Scientist: The target is acyl carrier protein from an unclassified Pseudomonas: MDYFKSTRRNITPNSRLVEDLYIDSMSLVELVMALNESFAIELPEDEVAQWKTVRDICTSIVSCPHTMS

The starting antibody Fv, with heavy (HC) and light (LC) chains each numbered sequentially, is: VH: EVQLVQSGAEVKKPGESLRISCKGSGYTFTSYDIEWVRQMPGKGLEWMGDIDPEDSDTTYSPSFQGHVTISADKSISTAYLQWSSLKASDTAMYYCARFRRGSHWTFEYWGQGTLVTVSS VL: DIVMTQTPLSLPVTPGEPASISCKSSQSPEEDLILFLFLTWYLQKPGQSPQLLIYWASRRASGVPDRFSGSGSGTDFTLKISRVEAEDVGVYYCQNIAIVPLTFGQGTKLEIK

Structure prediction before any mutation:
């Protein structure tokens, strides 16, 4: 059996936040705070509520206006 | 109170076999992976591989594939790292760490280390 | 394999001065957001096991003083200590936690001069 590397361990844009990464609601809040701070953005709550995968996070970050003023 | 307690230091000769252990307590052992990390004397940390103790699914770094065996006995909350034939270059500190099943994907809890010395 | 390259490898600092440690990944730019989400920093104090400092490139682990901060930009990640204290001596490692093999940087030895 050489199912050792790619599927279980690698994080990809298709990785599911709950099922694969075990993100719960408290961890999600903390993650959003970290992203807002690190990228100087304000992620919309309605977008965050729709996140299913890592790709959804990446899409929201790329499309989010910079909040630095 | 999460703890990873490793077996004691070992002094071995080249060609001998060895199995060292990492016992987890204070949490549900099968809910988290156990990671193995080598640190050669005076050198940095090297990820060796890991195991999911629930089903014994293992992943190895290419650098260690075929050189060590990672295993676990979930009935006694213990993971193992073993060599069939030690080399002098296996002299190092070996750490176990807990990973993945937590909310932050980190090696947050580490064992105290097991020093393995292999010399003629 | 992702290579994590730390600079400097040796960092002598006077107590009270700032310190900055760089970690650069060999990962392509389009994968930067994935690696950013899973970039981790550890401190190994002399004679001790490594301890977690920073996760998600910027979040301090429990009990880590706020003089430690982390950030990322493209393939470049930075750990900063605003005012180095004697207890901060040791070797700092970044780690790729997202893509197997879960490689560490080479380490940066911080010491008091």

All structures and outcomes here come from comparing computed predictions, not from measurements.

How do HC Arg100Leu, HC Arg101Asn and LC Val100Gln affect affinity? HC Arg100 has no stable contact, HC Arg101 rests against target Tyr22, and the LC Val100 backbone hydrogen-bonds to target Asn10.

Colleague: Predicted affinity does not discernibly change, so the starting design stays. The pose shifts, but both contacts survive and HC Leu100 remains unengaged.

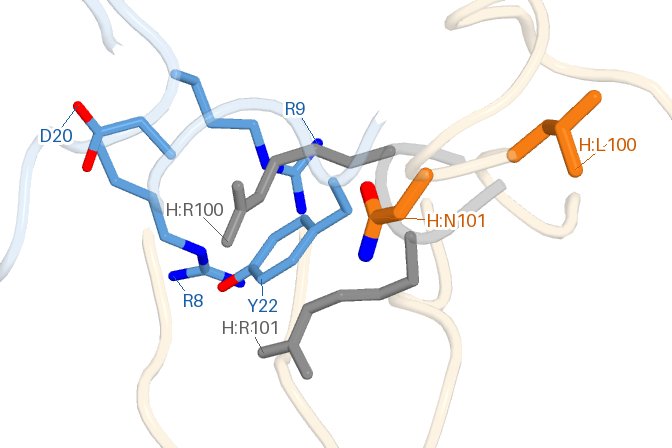
HC Arg101Asn and Arg100Leu near target Arg8, Arg9, Asp20 and Tyr22, with old side chains gray, new ones orange and target residues blue. Each close-up shows one of several predicted models, with close polar atoms joined by dashes; the text follows the consensus of the predictions, so the two can differ.

Scientist: LC Phe36 touches target Leu35, Ser38 and Phe39. Is LC Phe36Tyr worth synthesizing for tighter binding?

Colleague: Probably not; predicted binding looks unchanged. Tyrosine keeps those contacts and hydrogen-bonds to target Ser38, which may only repay the cost of taking its hydroxyl out of water.

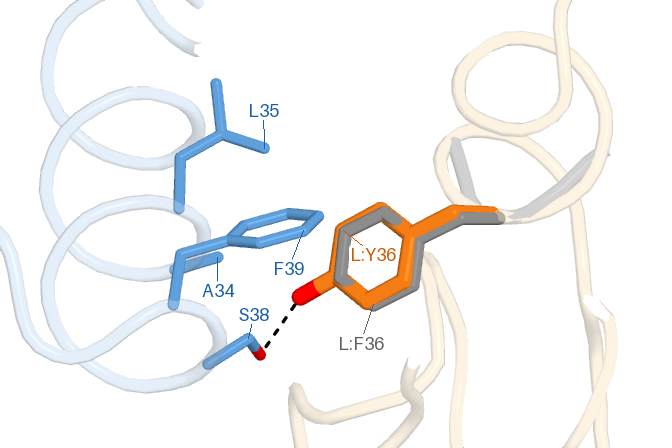
LC Phe36Tyr beside target Leu35, Ser38 and Phe39.

Scientist: Is binding diminished when LC Phe36Tyr comes with HC Ser103His and LC Ile97Leu, two positions without lasting contacts?

Colleague: No, it is predicted to be enhanced, making this the best design so far. LC Tyr36 again bonds to target Ser38, while the other two remain unengaged. Tyrosine alone is neutral, so the gain presumably involves the others or the combination; the contacts don't explain it.

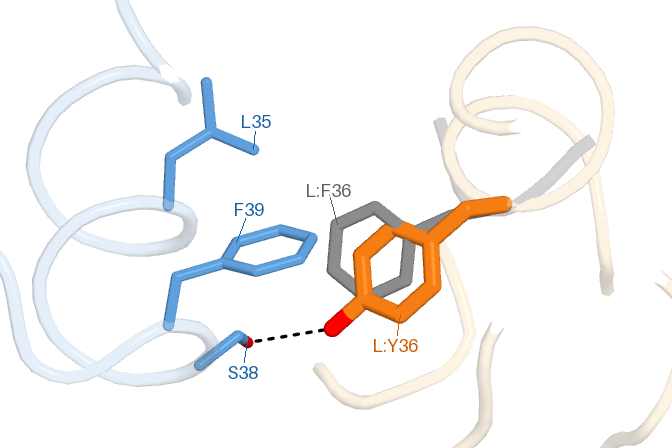
LC Phe36Tyr with target Leu35, Ser38 and Phe39.

Scientist: Now HC Arg101 touches target Leu21, and HC Trp105 touches target Leu21 and Ile23. True or false: adding HC Arg101Met and Trp105Arg leaves binding about equal?

Colleague: False; modelled binding is worse. The pose shifts, methionine grazes target Arg8, and the new arginine meets target Ile11 and the Arg9 backbone. Losing tryptophan's hydrophobic packing may be the cost, though neither replacement is isolated.

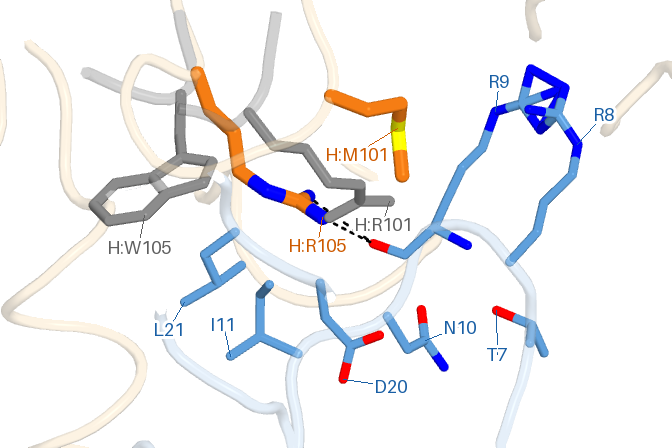
HC Trp105Arg and Arg101Met near target Arg8, Arg9, Ile11 and Leu21.

Scientist: Evaluate HC Gly102Asn with LC Arg59Leu and Val100Ile. The glycine's backbone hydrogen-bonds to target Leu21 and Ser27, the arginine pairs with target Glu30, and the valine contacts target Arg9 and Asn10.

Colleague: Predicted affinity falls sharply. Isoleucine preserves valine's contacts, but asparagine trades both backbone bonds for contact with target Tyr22, and leucine touches target Ala34 without a salt bridge. Either loss could matter.

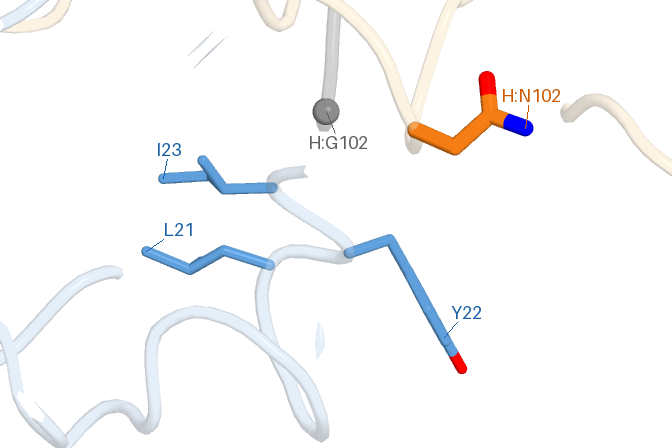
HC Gly102Asn beside target Leu21, Tyr22 and Ile23.

Scientist: Is a design with LC Glu31Leu, Leu33Phe and Tyr55Phe worth making? On the target, the glutamate touches Pro13 and Cys58, the leucine sits against Phe39, Ile57, Cys58 and Ile61, and the tyrosine hydrogen-bonds to Glu30.

Colleague: No, it is expected to bind worse. LC Leu31 keeps its neighbors, but LC Phe33 exchanges target Ile57 for Val62. Target Glu30 loses both the hydrogen bond and its salt bridge with LC Arg59. Poorer fit and lost polar partners may both contribute.

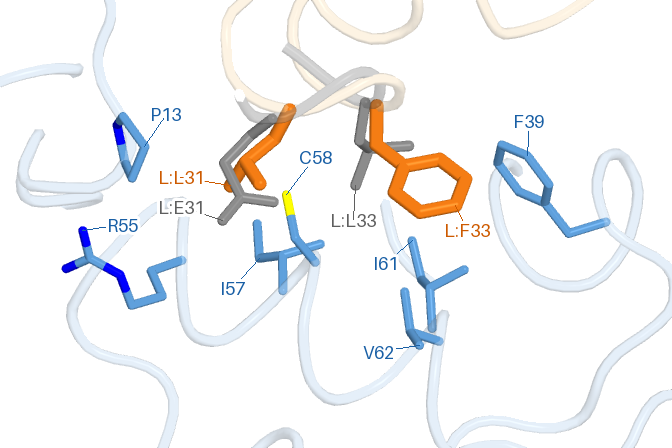
LC Leu33Phe and Glu31Leu among target Pro13, Phe39, Ile57, Cys58 and Ile61.

Scientist: Neither HC Asp33 nor HC Glu54 steadily contacts the target. Do HC Asp33Glu and Glu54Gly diminish binding?

Colleague: No, computed binding is about the same. The longer HC Glu33 forms a salt bridge with target Arg8, as do HC Glu35 and Asp50, while the glycine makes no contact. Desolvating these charges may offset their attraction.

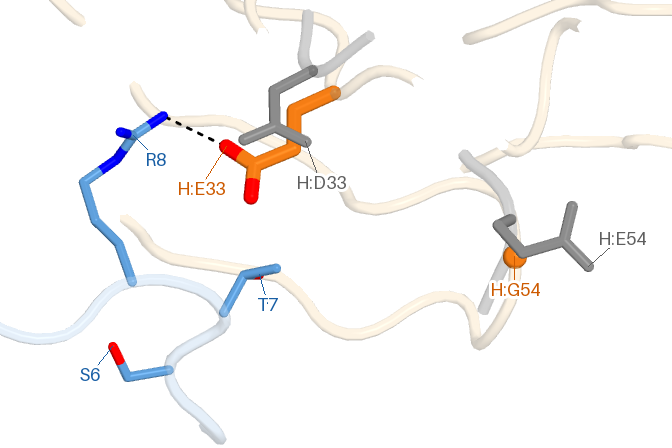
HC Asp33Glu and Glu54Gly near target Ser6, Thr7 and Arg8.

Scientist: LC Tyr55Ser and Arg59Tyr replace two polar partners of target Glu30. True or false: this binds about as well as the best design so far?

Colleague: True, as predicted. Serine loses contact, while the new tyrosine lies against target Glu30 and Ala34. That packing, with new HC contacts at target Thr7 and Arg8, may compensate.

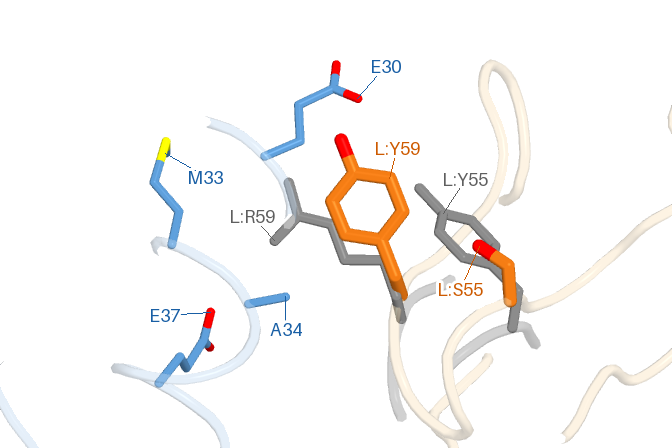
LC Arg59Tyr and Tyr55Ser near target Glu30, Ala34 and Glu37.

Scientist: LC Leu102 has no stable target contact. What does LC Leu102Pro do to affinity?

Colleague: Nothing discernible in the prediction. Proline touches target Arg8, which also gains salt bridges with HC Glu35 and Asp50, again without evident benefit.

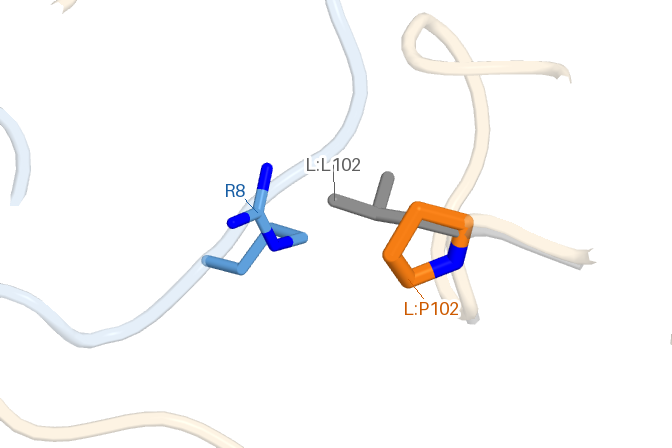
LC Leu102Pro beside target Arg8.

Scientist: Is HC Asp33Thr, replacing that unengaged aspartate, worth synthesizing?

Colleague: Probably not; modelled binding looks unchanged, likely because threonine finds no target partner either.

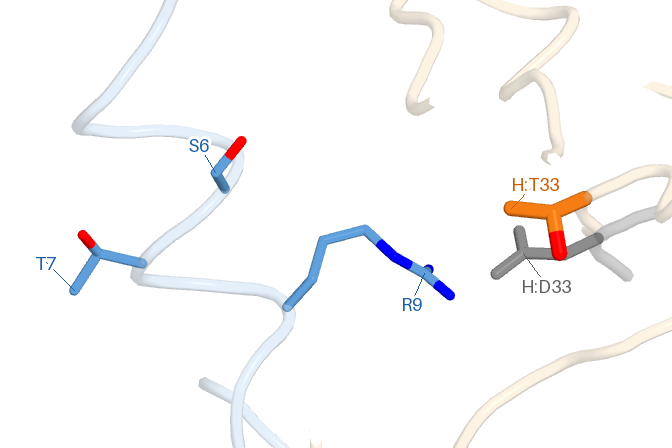
HC Asp33Thr near target Ser6, Thr7 and Arg9.

Scientist: Do HC Asp57Thr, Thr59Arg and Gly102Leu diminish binding? HC Asp57 is unengaged, HC Thr59 brushes target Arg9, and HC Gly102 bonds to target Leu21 and Ser27.

Colleague: Yes, predicted binding is greatly diminished. Leucine touches target Tyr22 but loses both backbone bonds, as asparagine does. HC Thr57 stays unengaged, and HC Arg59 brings positive charge close to target Arg9, so repulsion may add to the damage.

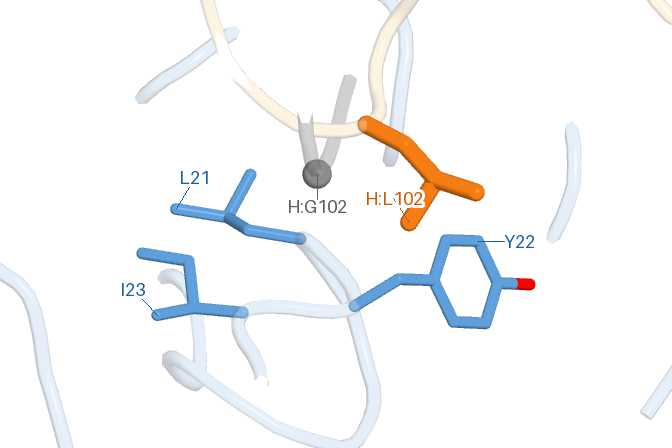
HC Gly102Leu beside target Leu21, Tyr22 and Ile23.

Scientist: LC Leu33 nestles against target Phe39, Ile57, Cys58 and Ile61. True or false: LC Leu33Tyr alone leaves binding about equal?

Colleague: False; it is predicted to bind worse. Tyrosine reaches target Val62 but loses Ile57 and Cys58. Phenylalanine also loses target Ile57, suggesting this hydrophobic patch fits a branched side chain better than a ring.

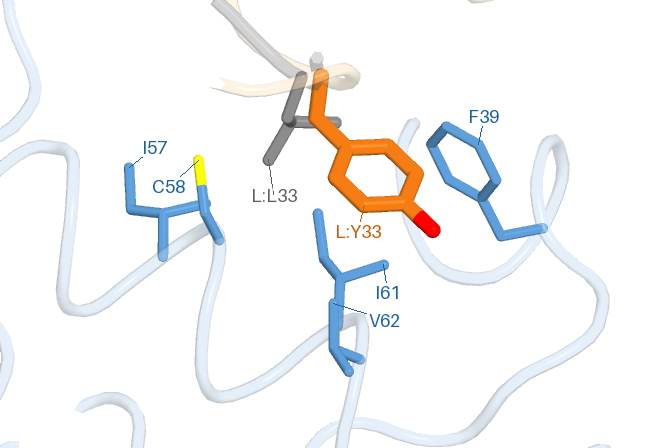
LC Leu33Tyr among target Phe39, Ile57, Cys58, Ile61 and Val62.

Scientist: Evaluate HC Asp52Thr, HC Gly102Val and LC Val100Gln. The aspartate lacks steady contacts, the glycine bonds to target Leu21 and Ser27, and LC Val100 meets target Arg9 and Asn10.

Colleague: Computed affinity drops steeply. Threonine stays unengaged and glutamine keeps the old contacts, but HC Val102 only skims target Tyr22 and Asp24. Every design replacing this glycine loses its bonds, so a side chain probably disrupts the close backbone approach, though other replacements always accompany it.

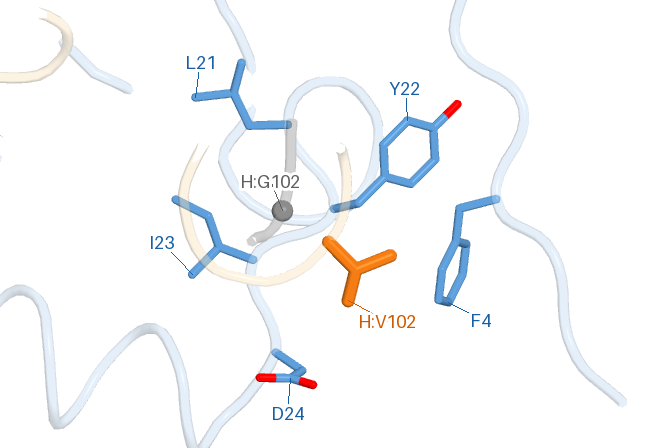
HC Gly102Val near target Leu21, Tyr22 and Asp24.

Scientist: HC Phe99 has no lasting contact, and LC Ile99 grazes target Arg9 and Asn10. Is HC Phe99Glu with LC Ile99Leu worth making?

Colleague: Yes, likely; predicted binding improves, and this becomes the best design so far. Leucine settles against target Asn10, the glutamate has no steady partner, and HC His103 takes over from HC His104 in bonding to target Glu30. That rearrangement may help, but neither replacement can be credited alone.

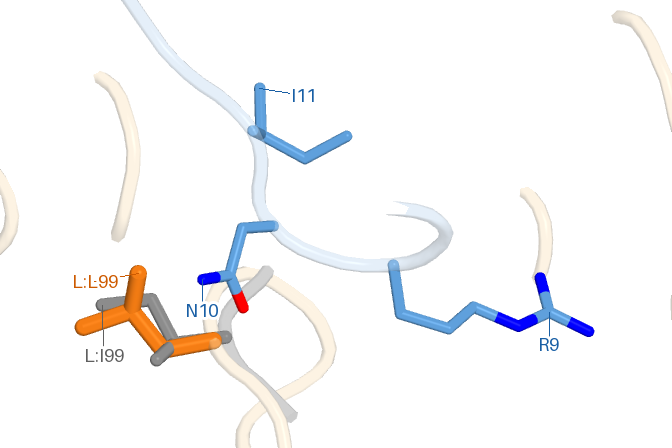
LC Ile99Leu beside target Arg9, Asn10 and Ile11.

Scientist: LC Leu102 is still unengaged in this design. Does LC Leu102Pro diminish binding here?

Colleague: No, modelled binding is about level, and leucine stays. Proline again touches target Arg8 and the same salt bridges form, perhaps offset by HC Gly102 losing its bond to target Leu21.

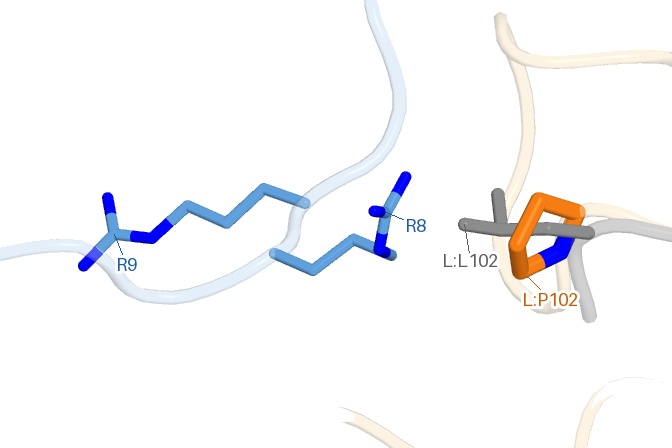
LC Leu102Pro near target Arg8 and Arg9.

Scientist: HC His104 now has no steady partner. True or false: HC His104Ser binds about as well as the best design so far?

Colleague: False; it is predicted to bind better and is kept. Serine makes no steady contact either, though LC Arg59 gains a salt bridge with target Glu37. The effect seems indirect, perhaps from a smaller residue letting neighboring loops settle.

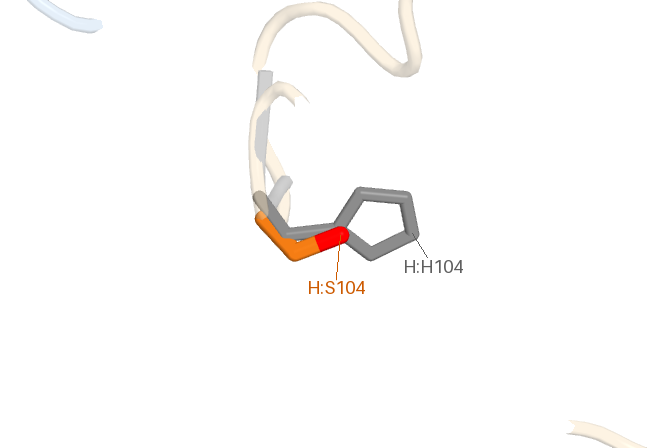
HC His104Ser, with no target residue close enough to draw.

Scientist: Which design is best overall?

Colleague: The one carrying HC Phe99Glu, Ser103His and His104Ser with LC Phe36Tyr, Ile97Leu and Ile99Leu. Its interface is confidently modelled, and it is predicted to bind far better than the start: VH: EVQLVQSGAEVKKPGESLRISCKGSGYTFTSYDIEWVRQMPGKGLEWMGDIDPEDSDTTYSPSFQGHVTISADKSISTAYLQWSSLKASDTAMYYCARERRGHSWTFEYWGQGTLVTVSS VL: DIVMTQTPLSLPVTPGEPASISCKSSQSPEEDLILYLFLTWYLQKPGQSPQLLIYWASRRASGVPDRFSGSGSGTDFTLKISRVEAEDVGVYYCQNLALVPLTFGQGTKLEIK

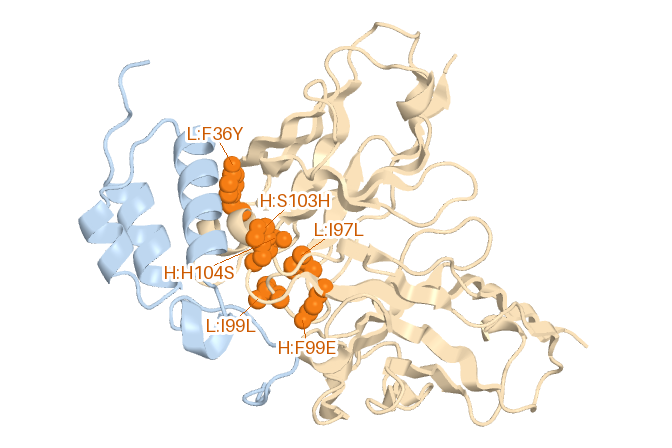
The final complex, with the target pale blue, the binder pale orange and side chains that differ from the start as orange spheres.

Scientist: What does this target want from a binder?

Colleague: The predictions favor aliphatic side chains on its hydrophobic surface: LC Leu33 against target Phe39, Cys58 and Ile61, and LC Ile34 against target Ile11, Pro13 and Val54. Either phenylalanine or tyrosine serves at LC position 36. They also favor HC Gly102 for backbone bonds to target Leu21 and Ser27, the broad ring of HC Trp105 over target Leu21, and serine over an unengaged histidine at HC position 104.

In the final model, HC His103, LC Tyr55 and LC Arg59 give target Glu30 polar partners, although aromatic packing may substitute in part. The backbones of LC Ala98 and Val100 hold target Ile11 and Asn10, and HC Glu99 pairs with target Arg8.

The predictions argue against aromatic rings at LC position 33 and, from combined replacements only, against replacing HC Gly102 or Trp105 or putting positive charge beside target Arg9. Simply adding salt bridges to target Arg8 brings no predicted gain.